# Exploring a minibinder for a phage P1-related protein

The target is a bacterial protein known as phage P1-related protein.

Target sequence: MSDESLDWLPGLLHFESFDGDWERYIDAVYAVFRRDFVSSRPAFDGRPLNLKRHPISEGREATFWHFISEGQNEAERVPDLRRCERIAWPRPIIEAVTSGRVLCWPNTRGREQRFVLAVEDFSYVVILADRGHFLLPWTAYCVERDHQRRKLQKEWEAWKAIKG

Starting minibinder: GDEDRARVERLFAAAEAITGGSRAELLAAGRRFLARFEEIVRDPRLRRLARNLRRSFARKNGARYRAYVRIARDLYDRLVQ

Every structure and change in binding described here is a computed prediction, and none has been measured.

## P44→E + R78→I

The model says P44→E + R78→I strengthens the interface. Binder position 44 makes no lasting target contact as either residue. On the binder's fourth helix, R78 gives up salt bridges to target E16 and E85, and isoleucine instead rests against target L81 and R82. Nonpolar packing may be worth more here than exposed ion pairs, though the credit cannot be divided between the replacements. This design becomes the parent sequence.

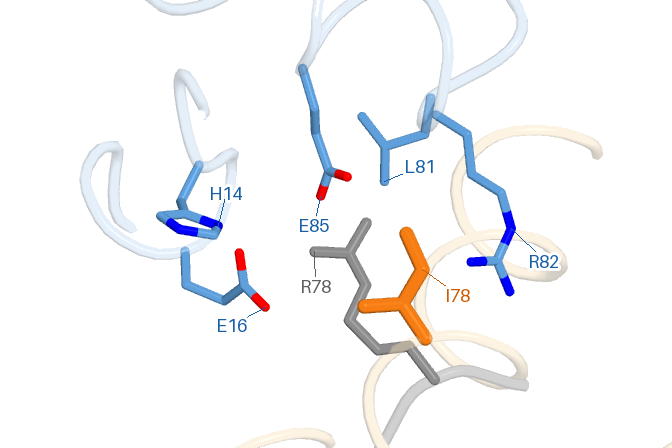
R78→I beside target E16, L81, R82 and E85, with the old side chain in gray, the new one in orange and target residues in blue. The close-ups each come from a single predicted structure, whose polar contacts are dashed; the description keeps to bonds found in a majority of the models.

## K60→R + I78→R

With K60→R + I78→R in place, predicted binding is weaker than for the parent sequence. On the third helix, R60 keeps lysine's contact with target E23 and adds a salt bridge to target E58. R78 recovers its bridges to target E16 and E85 but leaves L81 and R82, while binder R66 loses a hydrogen bond to the backbone of target E76. The extra ion pairs apparently fail to cover these losses.

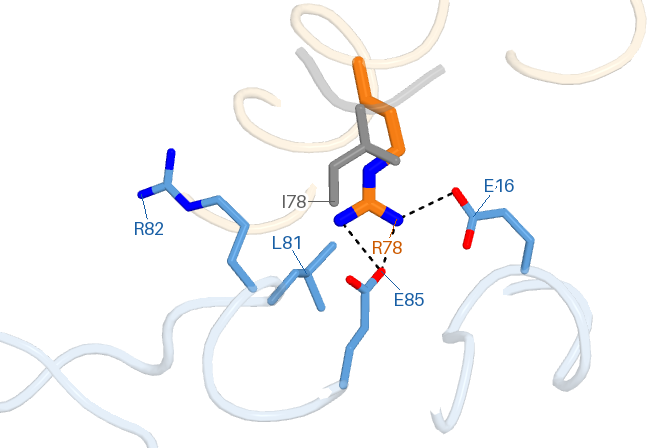
I78→R among target E16, L81, R82 and E85.

## L75→K

L75→K appears to impair predicted binding severely. In the parent sequence, binder L75 sits against target F15 and L81; with lysine, the model finds no reliable way to dock the binder. A likely reason is the cost of pushing a positive charge between nonpolar side chains.

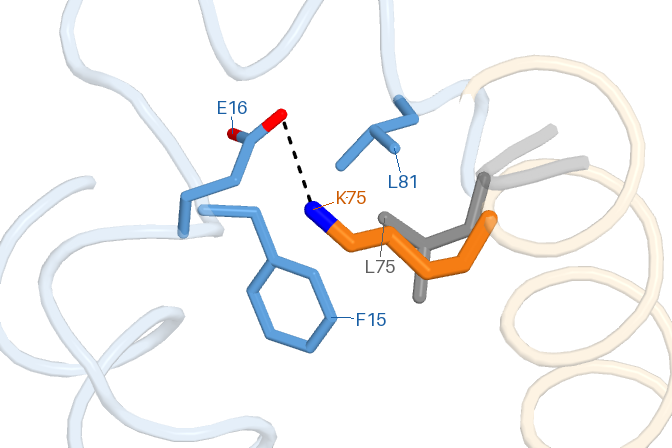
L75→K near target F15, E16 and L81.

## A14→E + I78→R

Think of A14→E + I78→R as a predicted downgrade. Position 14, on the binder's first helix, has no stable contact before or after. R78 again trades packing on target L81 and R82 for bridges to E16 and E85. Binder Y68 gains a hydrogen bond to target E23 and binder I71 reaches target L81, but not to any net benefit. Arginine is the likelier cause, although E14 could act indirectly.

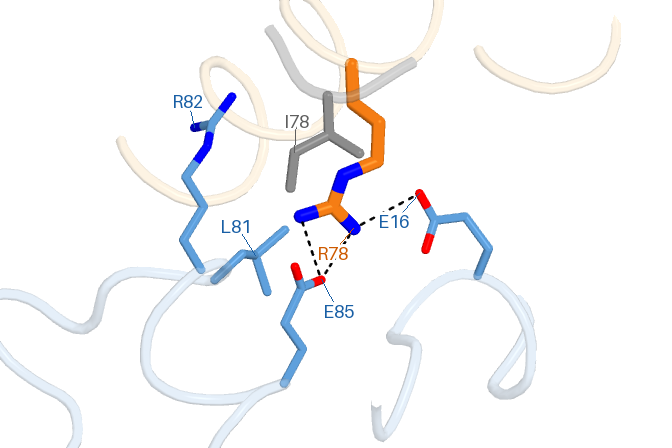
I78→R with target E16, L81, R82 and E85.

## L53→Y + R70→I

The model says L53→Y + R70→I greatly weakens the interface, leaving no trustworthy complex. In the parent sequence, binder L53 leans on target F15, and binder R70 bridges target E70 and D80 while lying against V78. Tyrosine may crowd F15, and isoleucine cannot pair with acids. Either or both could be responsible.

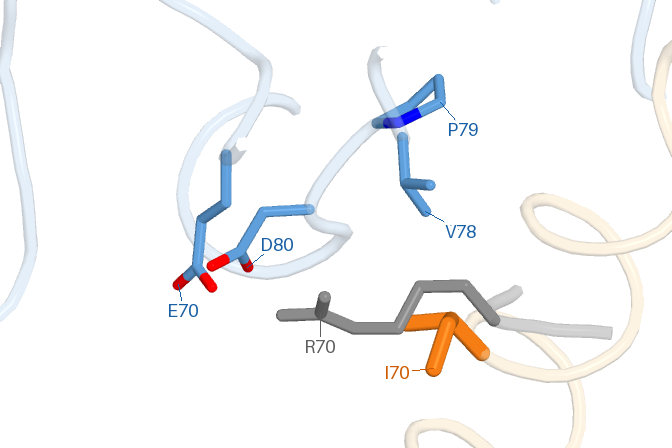
R70→I near target E70, V78, P79 and D80.

## L53→H + I78→E

With L53→H + I78→E in place, predicted binding is far weaker, and the binder's placement becomes uncertain. Both replacements make a nonpolar contact polar: binder L53 meets target F15, and I78 meets target L81 and R82. Glutamate would also bring negative charge close to target E16 and E85, a plausible but unseparated source of trouble.

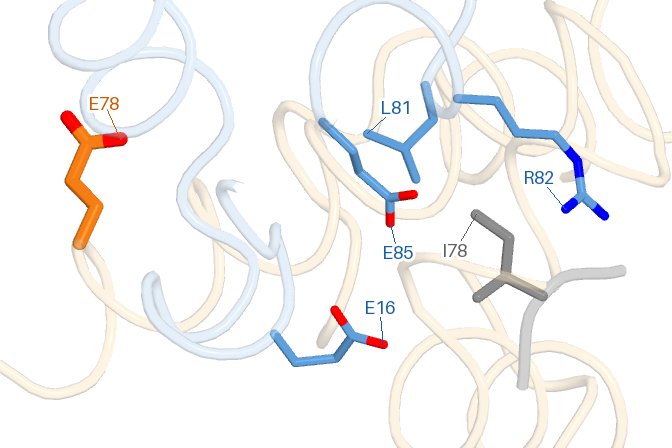
I78→E laid onto the earlier design's pose, beside target E16, L81, R82 and E85.

## R70→L + L75→A

R70→L + L75→A appears to do major damage to predicted binding, and no dependable pose emerges. Leucine cannot reproduce binder R70's salt bridges to target E70 and D80, and alanine is probably too short to reach target F15 and L81 as L75 does. Losing both fourth-helix contacts together may be too much.

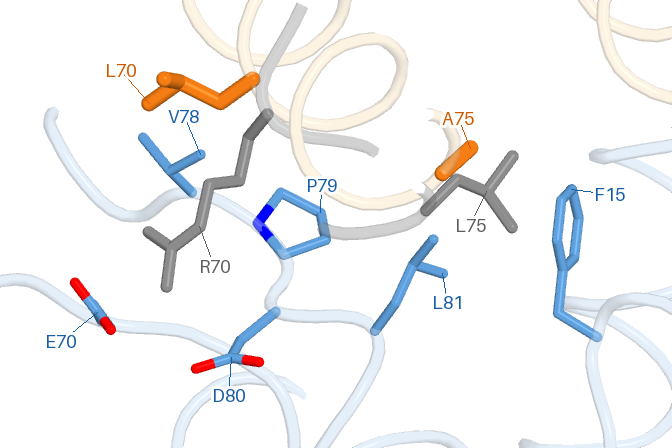
R70→L + L75→A with target F15, E70, V78, D80 and L81.

## Y68→F + I78→R

Think of Y68→F + I78→R as a step down in predicted binding. Binder F68 lies against target W22 just as tyrosine does, while R78 again swaps packing for bridges to target E16 and E85. Binder R66 and D74 lose hydrogen bonds to the backbones of target E76 and L81, respectively. The recurring arginine is a suspect, but the missing tyrosine hydroxyl may contribute.

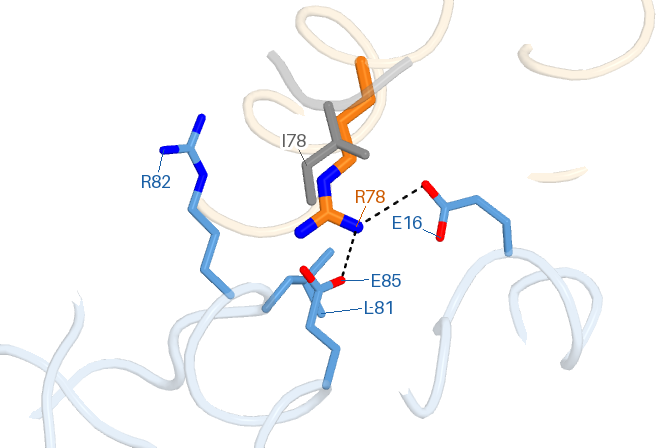
I78→R facing target E16, L81, R82 and E85.

## N52→A + Y68→F

The model says N52→A + Y68→F sharply weakens the interface. Binder N52 hydrogen-bonds to both the side chain and backbone of target D19 and touches G20. Alanine can make neither bond, and the binder shifts: A52 lands on target W22, while F68 leaves W22 and only grazes V78. Binder L53, R59 and K60 lose target F15, D21 and E23, respectively. Since F68 keeps its place in the previous design, N52 may be what holds the binder in register.

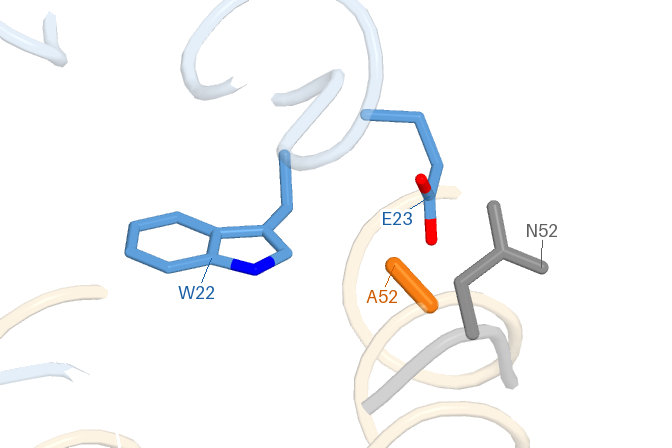
N52→A near target W22 and E23, with the old binder laid onto the new pose.

## R70→Q + I78→R

With R70→Q + I78→R in place, predicted binding is much weaker than for the parent sequence. Binder Q70 still touches target V78 but loses the bridges to E70 and D80. R78 pairs with target E16 and E85 and retains L81, though not R82. Binder Y68 and I71 gain contacts with target E23 and L81, while R66 loses its bond to target E76. The drop exceeds those of the other I78→R designs, suggesting that glutamine adds a cost in this combination.

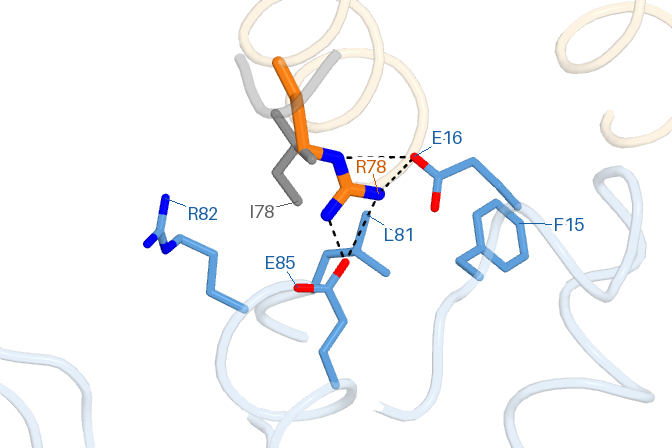
I78→R surrounded by target F15, E16, L81, R82 and E85.

## L49→A + D74→S

L49→A + D74→S appears to impair predicted binding badly. Binder L49 covers target E16 and D19, whereas alanine merely brushes G20. S74 stays against target L81 and removes a like-charge clash with D80, but lacks aspartate's hydrogen bond to the L81 backbone. Binder L53 and R59 let go of target F15 and D21, and K60 moves from target E23 to E58. The third helix seems to loosen, though neither replacement can be singled out.

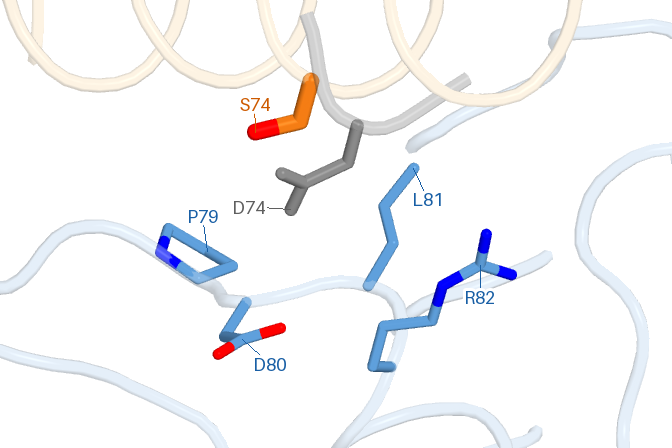
D74→S beside target P79, D80, L81 and R82.

## R54→L

Think of R54→L as a predicted upgrade. Neither residue at this third-helix position holds a contact with the target. Neighboring L53 gains a backbone-to-backbone hydrogen bond with target G20, while binder R59, A67 and Y68 lose contact with target D21, P79 and W22, respectively. The helix may settle differently, but the contacts do not clearly explain the gain. L54 joins the parent sequence.

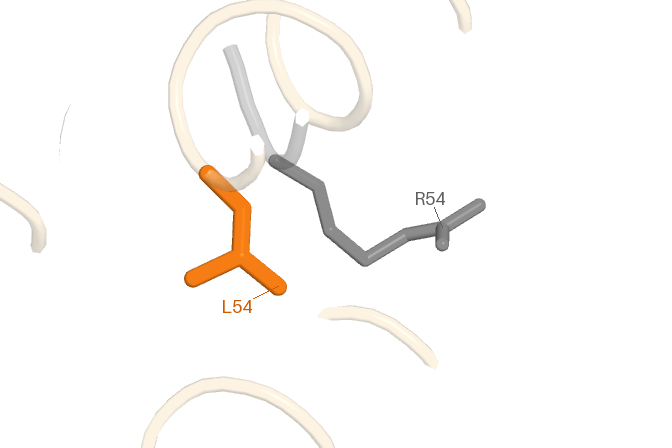
R54→L, with no target residue close enough to draw.

## L49→H

The model says L49→H weakens the interface considerably. Histidine keeps leucine's contacts with target E16 and D19, reaches G20 and hydrogen-bonds to the E16 backbone. Elsewhere, binder I71 gains target F15 and L75 loses target L81. These contacts hardly account for so large a drop; a rigid, polar ring may simply fit less well than leucine.

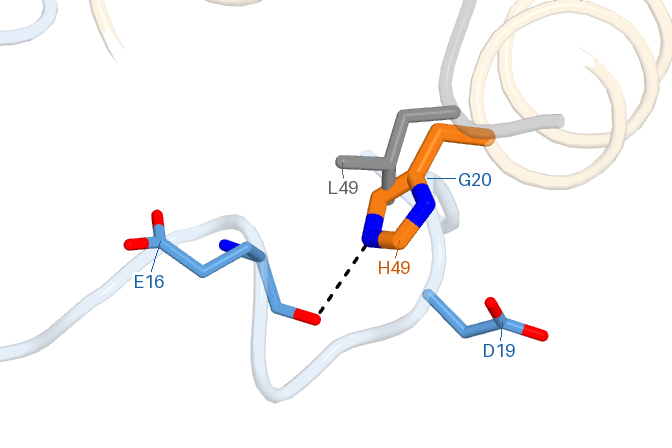
L49→H against target E16, D19 and G20.

## A58→E + V80→T

With A58→E + V80→T in place, predicted binding is stronger than for the parent sequence. Neither binder position, on the third and fourth helices respectively, contacts the target steadily before or after. However, binder R59, next to the new glutamate, regains its salt bridge to target D21. The benefit is presumably indirect and could come from either replacement. Both are carried forward.

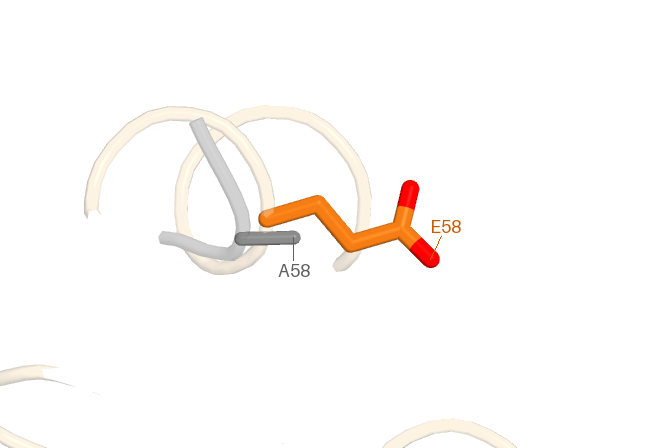
A58→E, with no target residue within drawing range.

## L79→I

L79→I appears to have little effect on predicted binding. Near the binder's C-terminus, leucine rests on target E16, while isoleucine only skims it. This contact probably contributes little, and the parent sequence keeps L79.

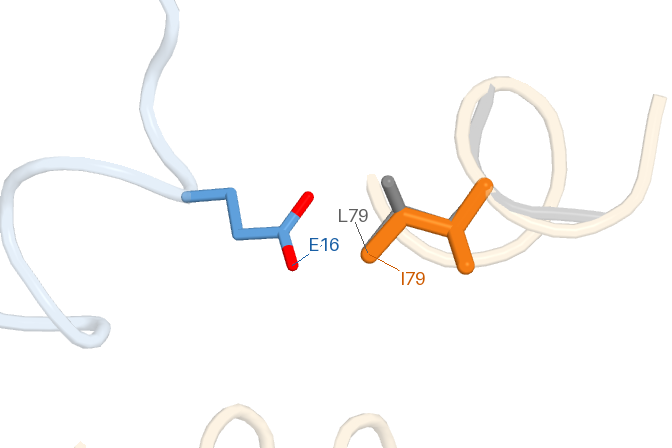
L79→I next to target E16.

## R70→Q

Think of R70→Q alone as neutral in the predictions. Binder Q70 keeps target V78 but gives up the salt bridges to E70 and D80, so this parent sequence can apparently spare them. The earlier steep drops involving position 70 may reflect the accompanying replacements, the older parent sequence or, for isoleucine and leucine, a nonpolar group beside acids. R70 stays.

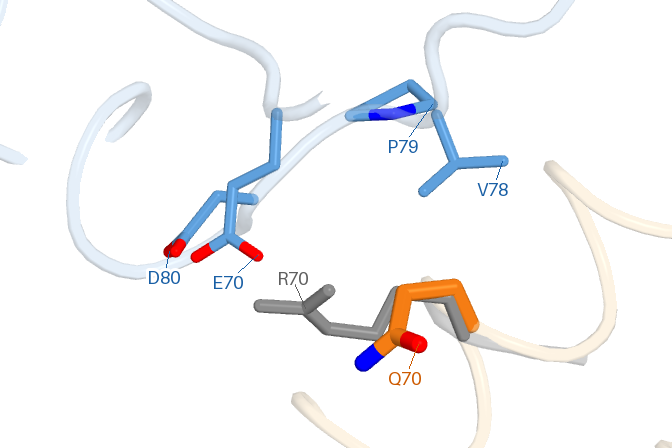
R70→Q with target E70, V78, P79 and D80.

## L75→Q

The model says L75→Q leaves the interface about as strong as before. Glutamine keeps contact with target F15 but loses L81, and binder S56 gains a hydrogen bond to the backbone of target G20. Set against L75→K, this suggests that charge is more harmful here than polarity, although the parent sequences differ. L75 is retained.

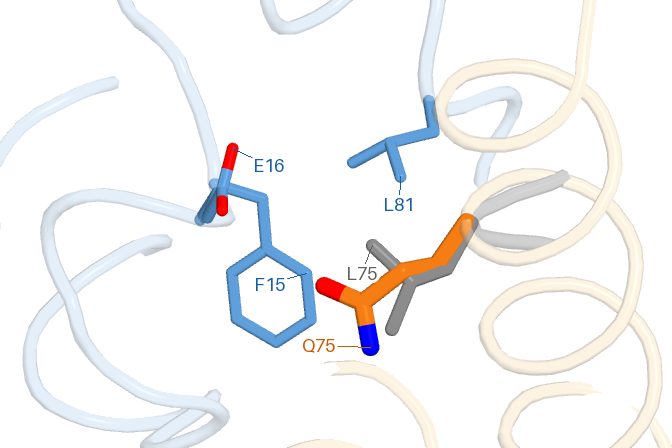
L75→Q beside target F15, E16 and L81.

## P44→E + R54→L + A58→E + R78→I + V80→T

The best design overall carries these replacements. It is predicted to bind far better than the starting minibinder, and its modelled interface is confident.

Final sequence: GDEDRARVERLFAAAEAITGGSRAELLAAGRRFLARFEEIVRDERLRRLARNLLRSFERKNGARYRAYVRIARDLYDILTQ

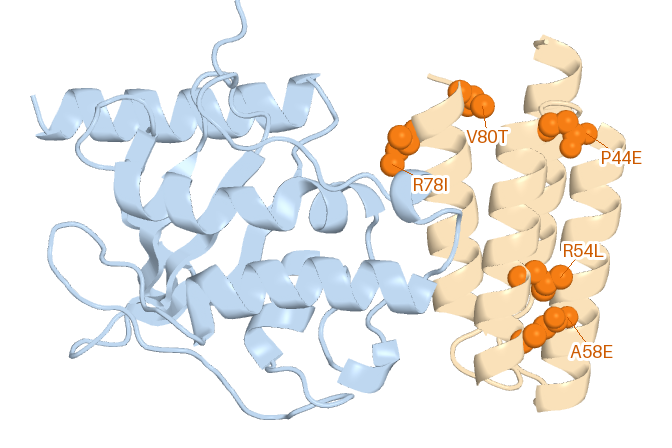
The whole final complex, with the target in pale blue, the binder in pale orange and side chains that differ from the start as orange spheres.

## What this target wants from a binder

The predictions favor nonpolar packing from the binder's third and fourth helices: L53 and L75 on target F15, Y68 and I71 on target W22, and L75 and I78 on target L81. Position 75 accepts neutral glutamine in the final background, but lysine is best avoided. At 78, isoleucine looks preferable to a charged side chain, and at 53 leucine looks safer than tyrosine or histidine, although these positions only ever change alongside others.

Along the target's D19–D21 loop, the predictions favor leucine over histidine at binder position 49, and a hydrogen-bonding side chain such as asparagine at 52. Binder R48, R59, R64 and R70 pair with surrounding target acids, but more salt bridges do not guarantee better predicted binding, and those of R70 are dispensable in the final design. Position 79 accepts either leucine or isoleucine.

Finally, the predictions reward some changes away from the contact surface, namely R54→L and A58→E + V80→T, while penalizing designs that disturb two interface positions at once.